Q: What surface does the binder cover on this target, a bacterial BlaI/MecI/CopY family transcriptional regulator?

The target sequence is: MKELTKGEEQVMQVIWNIGQGFANEIIAAFPEPKPAYNTVLTVIKILENKGFVTHETFCRANRYSAIISKEEYSQRYLGSVVERYFNNSYLDLVSSFAKKENFSIEELESLKKVIDEAIENEKK

The starting minibinder, 74 residues long, is: SEEEEAELKAEAEVMLKDFVRLARRVLKKVEDEDIKEEIEEAIDGLQRLYNLGDYKHAKVLIRVFSKALRSLEQ

In silico complex, binder last:
């Protein structure tokens, strides 16, 4: 799955929050300051090309909706965070942190669970 | 539940704020440019994870990275 830039994610956050919408509805749901209309349309086209957004055409306008849910993207994003920080060796990750700090058993188990879930998401 | 999710969000927000404060303090002391980049990317990555609503995993990773940052202050 392709990653989103910060600006692309900001548009996706709005679309995920409203569920679906025409470009003006998407703009209206942005926090201040609102983006320019043509800027939002440009980002939406990028998002469509990346497979995150689709539209349904009415005679005067397109209504946009998300293909990839926030939950789906969040799960895969977790994997990318873990991979970026660690050498794709999740077992060495746990060992390295345990050596540097006095982690509690609960903290180590929580970290292992996060790593296990990140590994599972990559197998999808 | 909605109540549990709201509590997780509030806790993650405080932890993220504290993490960012710690990370910026460490950035002032670190000379290695590669380590600086890693710390800056950690700030961005954890903020985005929080913004995506994954408060549970964000809390775990924030705690782990905070402990690693404190060891760098030594």
């Amino acid at each position: 799955m392709k990653e989103l830039t910060k600006g692309e994610e900001q548009v996706m956050q709005v679309i995920w929050n409203i569920g679906q919408g025409f470009a003006n509805e998407i703009i209206a749901a942005f926090p201040e300051p609102k983006p320019a209309y043509n800027t939002v349309l440009t980002v939406i086209k990028i998002l469509e090309n990346k497979g995150f957004v689709t539209h349904e055409t009415f005679c005067r306008a397109n209504r946009y909706s998300a293909i990839i849910s926030k939950e789906e993207y969040s799960q895969r994003y977790l994997g990318s965070v873990v991979e970026r920080y660690f050498n794709n060796s999740y077992l060495d990750l746990v060992s390295s942190f345990a050596k540097k700090e006095n982690f509690s058993i609960e903290e180590l188990e929580s970290l292992k669970k996060v790593i296990d879930e990140a590994i599972e998401n990559e197998k999808k | 539940s909605e109540e549990e999710e709201a509590e997780l969000k509030a806790e993650a927000e405080v932890m993220l704020k504290d993490f960012v404060r710690l990370a910026r303090r460490v950035l002032k002391k670190v000379e290695d440019e590669d380590i600086k980049e890693e710390i800056e990317e950690a700030i961005d990555g954890l903020q985005r994870l929080y913004n995506l609503g994954d408060y549970k995993h964000a809390k775990v990773l924030i705690r782990v990275f905070s402990k690693a940052l404190r060891s760098l202050e030594q």

A: A mostly helical surface. Binder helix 2 lies against target K6, E9, Q13, W16, Y77 and Y85, while helix 3 covers target F86, F103, E107, L111 and V114. All structures and binding outcomes here are computed, not measured. Each design adds mutations to the parent sequence, meaning the best binder so far.

Q: Is E41K with L61F and V64L bad news for binding?

A: Yes, predicted binding is far worse. In the parent, the backbone of E41 hydrogen-bonds to target Y85, L61 rests on target V114, and V64 on target F103 and L111. Larger side chains may crowd this hydrophobic patch, but there is no reliable pose to confirm it.

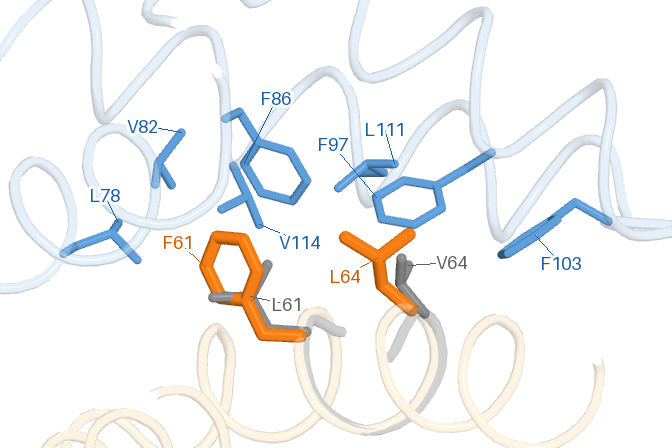
L61F and V64L overlaid on the parent's pose near target F86, F103 and V114, with old side chains gray, new ones orange and target residues blue. Each close-up shows one of several predicted models, with close polar atoms joined by dashes; the text goes by what most predictions agree on, which may be fewer bonds.

Q: Is binding increased, decreased or unchanged by R63Q with K67F?

A: Decreased, in the prediction. R63 only grazes target E107, but K67 forms a salt bridge with it and a hydrogen bond to the backbone of target N102. Phenylalanine can do neither, a plausible cost, though this design's placement is uncertain.

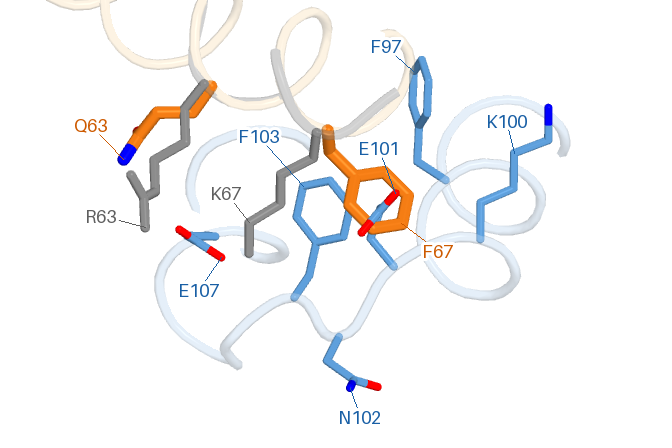
K67F and R63Q overlaid on the parent's pose near target N102, F103 and E107.

Q: How do V60L and K67N alter the interaction?

A: The modelled interaction is diminished. The binder shifts: residue 60 leaves target S110 and V114 for F103, and residue 67 gives up its salt bridge, merely brushing target S96 and K100. Binder H57 also loses its hydrogen bond to target E117. Either mutation could drive the shift.

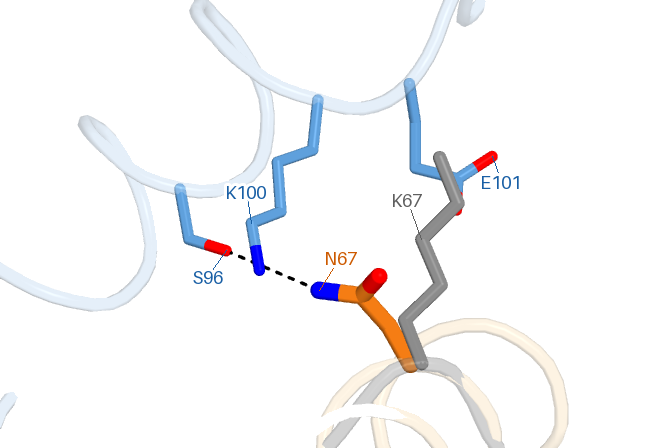
K67N near target S96, K100 and E101, with the parent overlaid on the new pose.

Q: Do G45A and H57N leave binding unchanged?

A: No, predicted binding goes up, and this becomes the parent sequence. Alanine adds a methyl group that lightly touches target V81 and Y85, and it generally suits a helix better than glycine. N57 keeps histidine's packing on target L78 and V114 and its hydrogen bond to E117. Either could supply the gain.

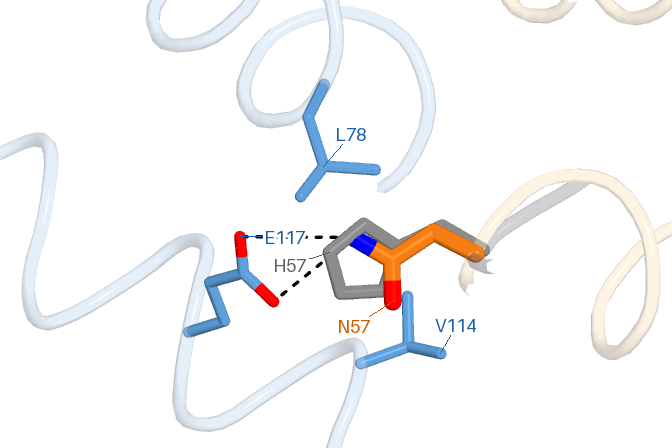
H57N beside target L78, V114 and E117.

Q: What is the expected outcome of A45L with V60A, relative to the parent sequence?

A: Likely much impaired. L45 packs against target V81 and Y85, but binder A42 loses its backbone hydrogen bond to Y85, and binder F65 leaves target F86. A60 scarcely reaches target S110 and V114. Leucine may wedge the surfaces apart while alanine leaves a gap.

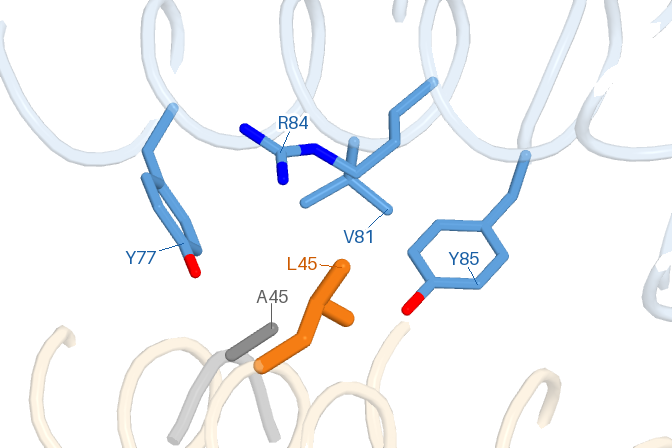
A45L beside target Y77, V81, R84 and Y85.

Q: Is A42R with L52F predicted to be an improvement?

A: No, a large step backward. R42 still lies against target Y85 but loses the backbone hydrogen bond. F52 adds target E9 and K70 to leucine's contacts, yet binder N51 loses its bond to target Q13, and binder F65 leaves target F86. The extra bulk seems to unseat other contacts.

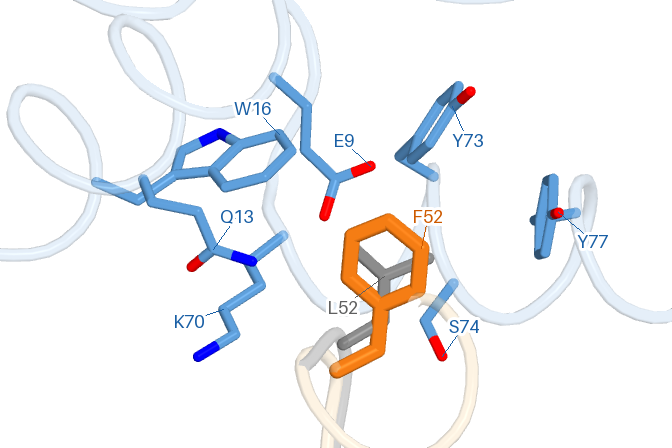
L52F among target E9, W16, K70, Y73 and Y77.

Q: Are R48Y and L61K bad news for binding?

A: Yes, very bad news in the prediction, with no dependable pose. R48 pairs with target E9 and hydrogen-bonds to the backbone of target L4, and tyrosine lacks its charge. Lysine, meanwhile, brings a charge to where L61 meets the nonpolar target F86 and V114. Both changes plausibly hurt.

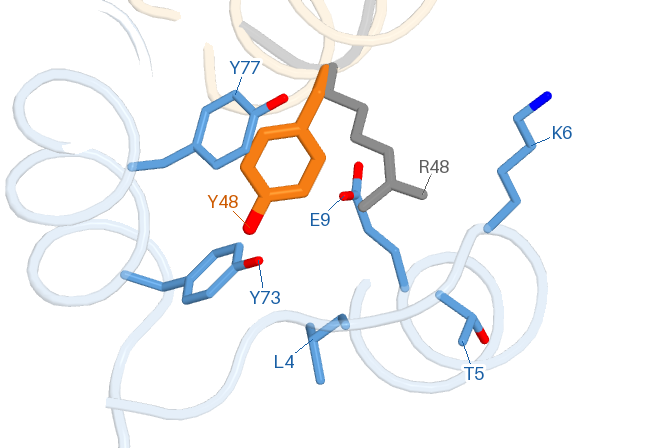
R48Y overlaid on the parent's pose near target L4, K6, E9 and Y77.

Q: How would you classify the effect of E41T with A42S?

A: Predicted binding is essentially unchanged, so the parent sequence stays. T41 packs against target R84, which glutamate only skims, and S42 keeps alanine's packing and backbone bond with target Y85. These small side chains appear tolerated.

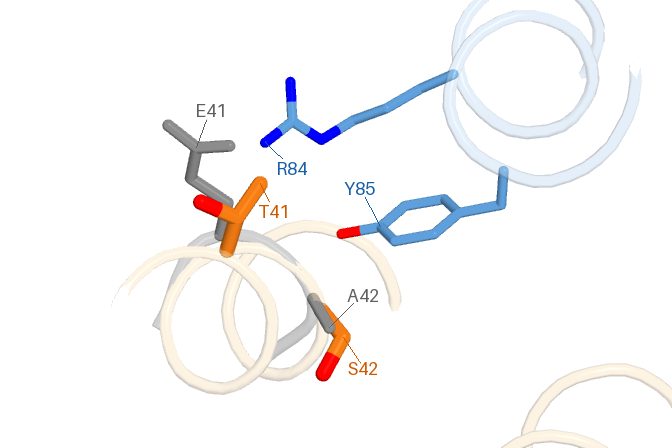
E41T and A42S beside target R84 and Y85.

Q: What do L49V, N57Y and L61W do to the interaction?

A: It is predicted to be greatly diminished. In the parent, L49 and N57 cover target L78, N57 bonds to target E117, and L61 meets target F86 and V114. Two large rings may not fit there, though no trustworthy pose emerges.

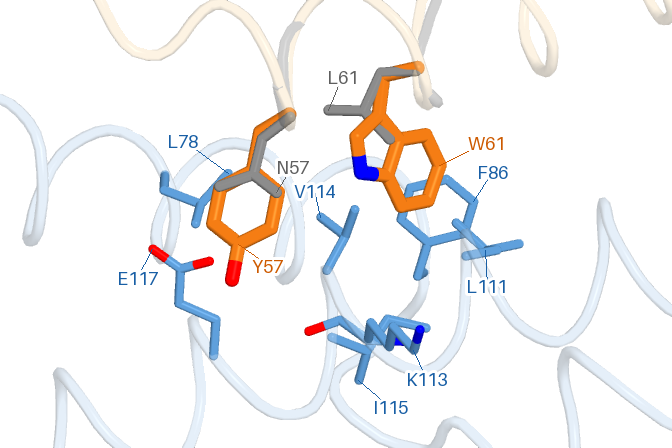
L61W and N57Y overlaid on the parent's pose near target L78, F86, V114 and E117.

Q: Does binding stay the same with N51Q and D54Y?

A: No, predicted binding falls sharply. Q51 keeps the backbone bond to target Q13. Y54 removes a negative charge near target E117 and hydrogen-bonds to the backbone of target S74 and Q75, but binder L52 loses target W16. That loss may matter, although the contacts hardly explain so large a drop.

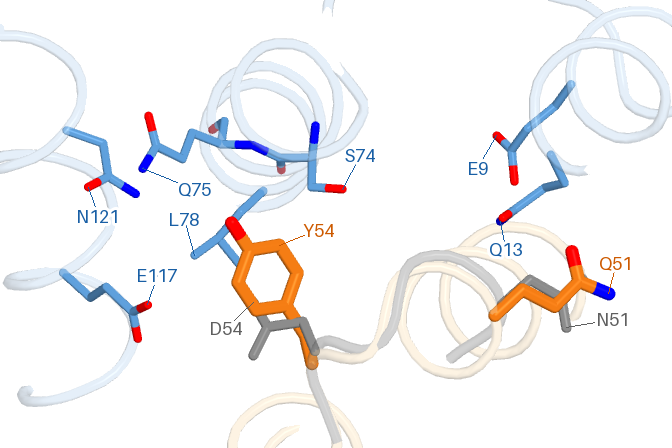
D54Y and N51Q near target Q13, S74, Q75 and E117.

Q: How are L52P and D54E expected to compare with the parent sequence?

A: Likely far worse, with no settled pose. L52 nestles among target W16, Y73 and Y77, and proline probably sacrifices that packing and distorts the helix. E54 retains the negative charge that sits near target E117 in the parent.

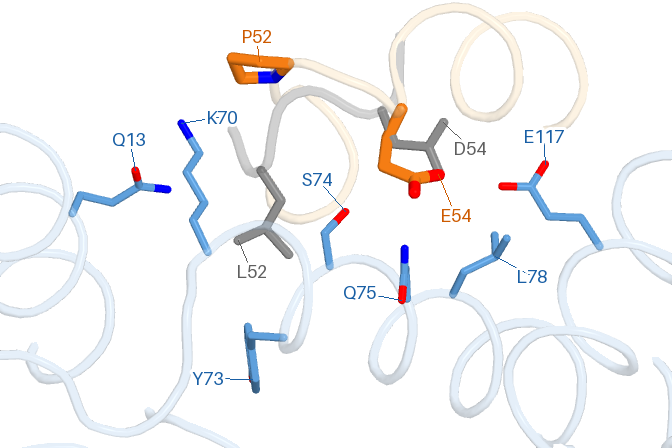
L52P and D54E overlaid on the parent's pose near target Y73, S74 and E117.

Q: Do L49I and F65W improve on the parent sequence?

A: No, they are predicted to be roughly equal and are not kept. Residue 49 trades target L78 for Y77 and V81, while residue 65 keeps target Y85 but loses F86. Both remain hydrophobic, so the exchanges may balance.

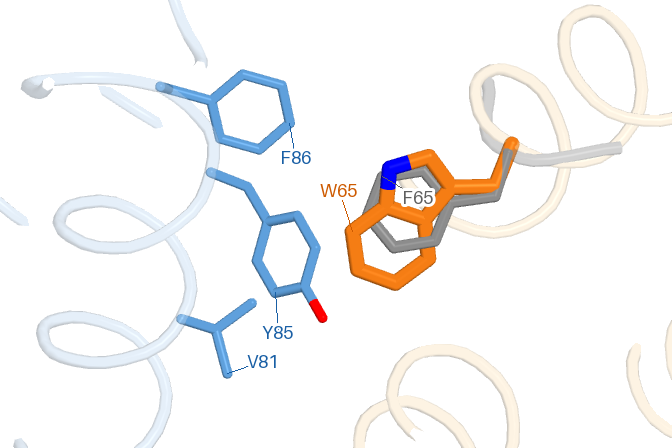
F65W beside target V81, Y85 and F86.

Q: Is the combination of D44Q, N51Q and K67N bad news?

A: Yes, predicted binding is weaker. Two salt bridges vanish, from D44 to target K6 and from K67 to target E107. N67 still hydrogen-bonds to E107, and Q51 keeps its bond to target Q13, so the lost charge pairing is the likeliest cause.

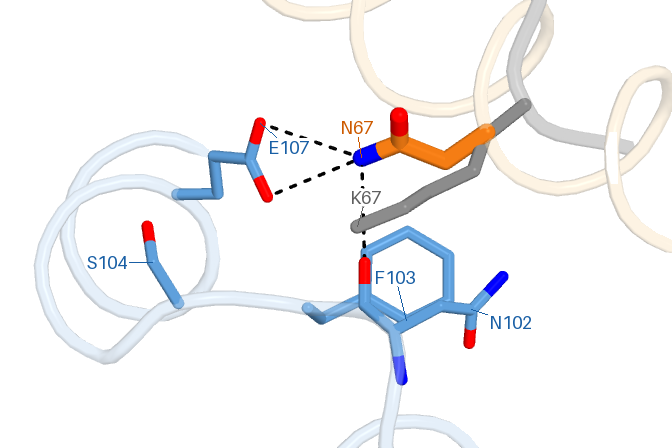
K67N beside target N102, F103 and E107.

Q: Do A45Y and K67L increase binding, decrease it or leave it unchanged?

A: They greatly decrease predicted binding, and the binder cannot be placed reliably. Tyrosine is probably too large for the space A45 occupies by target V81 and Y85, and leucine cannot make lysine's polar contacts with target N102 and E107.

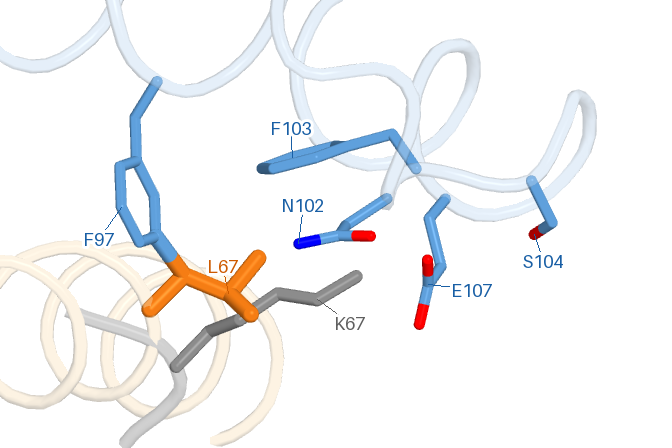
K67L overlaid on the parent's pose near target N102, F103 and E107.

Q: How does the interaction respond to E41Y with L49F?

A: It is much diminished in the prediction. In the parent, E41 skims target R84 and Y85, and L49 sits against target L78. Aromatic rings could obstruct the close approach of helix 2, but without a credible pose that is conjecture.

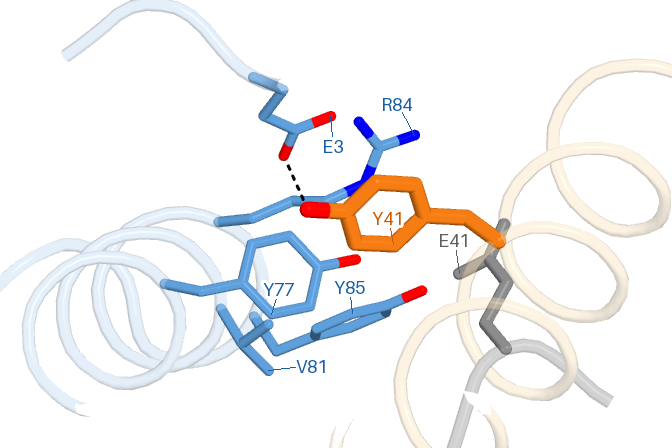
E41Y overlaid on the parent's pose near target V81, R84 and Y85.

Q: Is binding unchanged by E38Q with E41G?

A: No, predicted binding rises, giving a new parent sequence. Both glutamates only brush target Y85, whereas Q38 and G41 each hydrogen-bond to it through their backbones. Shedding charge or bulk may let the tyrosine settle against the helix.

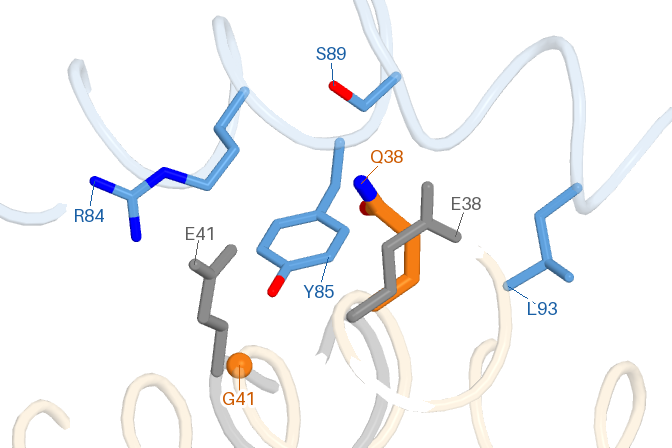
E38Q and E41G near target R84 and Y85.

Q: What outcome is expected from I35L, Q38N and L52F?

A: Likely a severe impairment. Residue 35 still grazes target F97, N38 keeps the bond to target Y85 and adds Y90, and F52 adds target E9. These contacts do not explain the drop. L52F appears in both this and an earlier poor design, which makes it a suspect without isolating it.

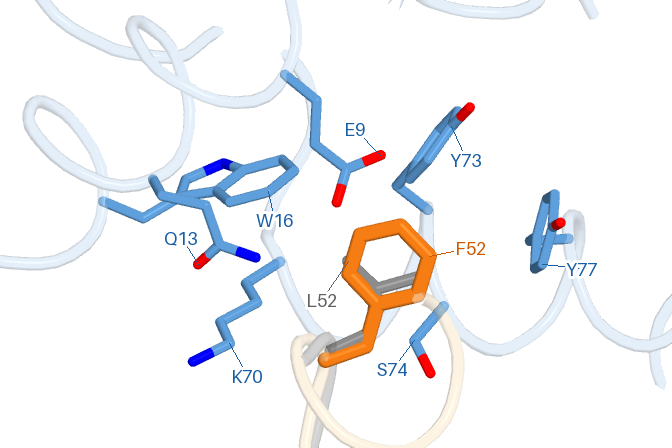
L52F among target E9, W16, Y73 and Y77.

Q: Is I35W with V60D predicted to beat the parent sequence?

A: No, it is a step backward. W35 loses isoleucine's faint contact with target F97. D60 gains a hydrogen bond to target S110 but puts a charge against the nonpolar target V114, which may cost more than the bond returns.

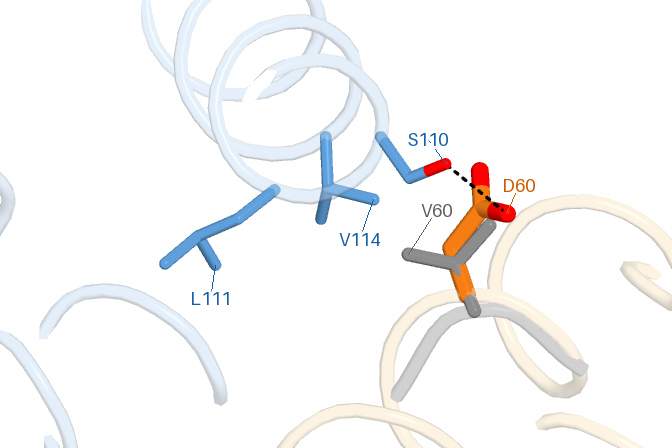
V60D beside target S110, L111 and V114.

Q: Are M15E, A42Q and R63M bad news for binding?

A: No, good news: predicted binding improves, and all three are kept. M63 packs against target F103 and E107, where this parent's arginine makes no lasting contact, and binder V60 gains target L111. Q42 preserves alanine's contacts with target Y85, and residue 15 stays off the interface. Methionine's packing is a plausible cause, though it is not tested alone.

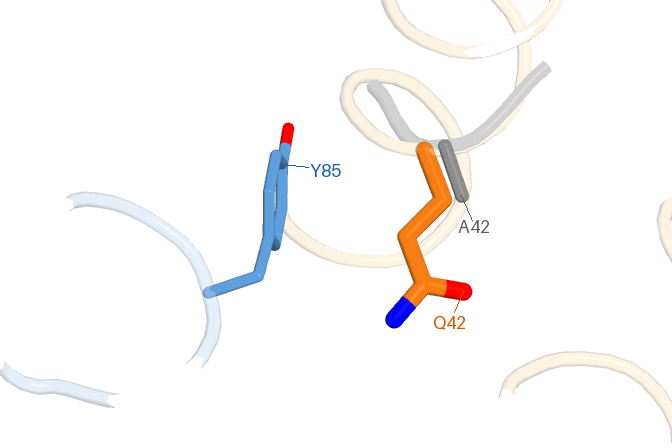
A42Q beside target Y85.

Q: Which design is best overall?

A: That last one, predicted to bind far better than the start. It carries M15E, E38Q, E41G, A42Q, G45A, H57N and R63M.

Its sequence is: SEEEEAELKAEAEVELKDFVRLARRVLKKVEDEDIKEQIEGQIDALQRLYNLGDYKNAKVLIMVFSKALRSLEQ

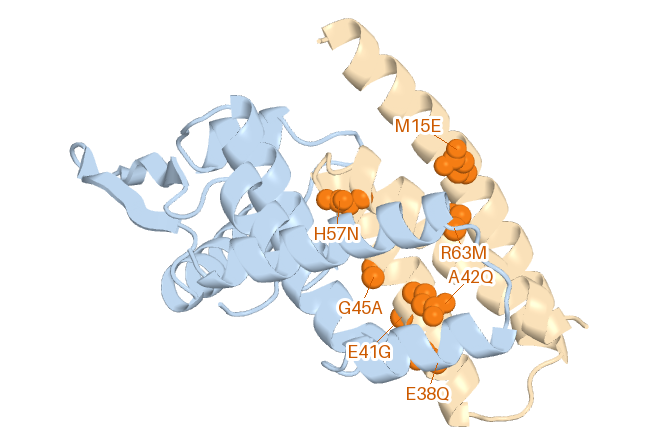
The final complex, with the target pale blue, the binder pale orange and side chains that differ from the start as orange spheres.

Q: What does this target want from a binder?

A: The predictions favor a closely fitted hydrophobic core with polar contacts around it. On binder helix 2, that means small residues at 41 and 45, a backbone able to hydrogen-bond to target Y85, an aliphatic residue at 49, and leucine at 52 against target W16, Y73 and Y77. On helix 3, they favor moderately sized nonpolar side chains at 60, 61, 63 and 64, covering target F86, F103, L111 and V114, with an aromatic residue at 65.

Around that core, they favor binder D44, R48 and K67 paired with target K6, E9 and E107 respectively, and binder N57 hydrogen-bonded to target E117. Designs fare worse when they remove those salt bridges, put charge at 60 or 61, put proline at 52, or bring large rings to 45, 49, 52 or 61. Because the mutations come in groups, each of these preferences is an inference.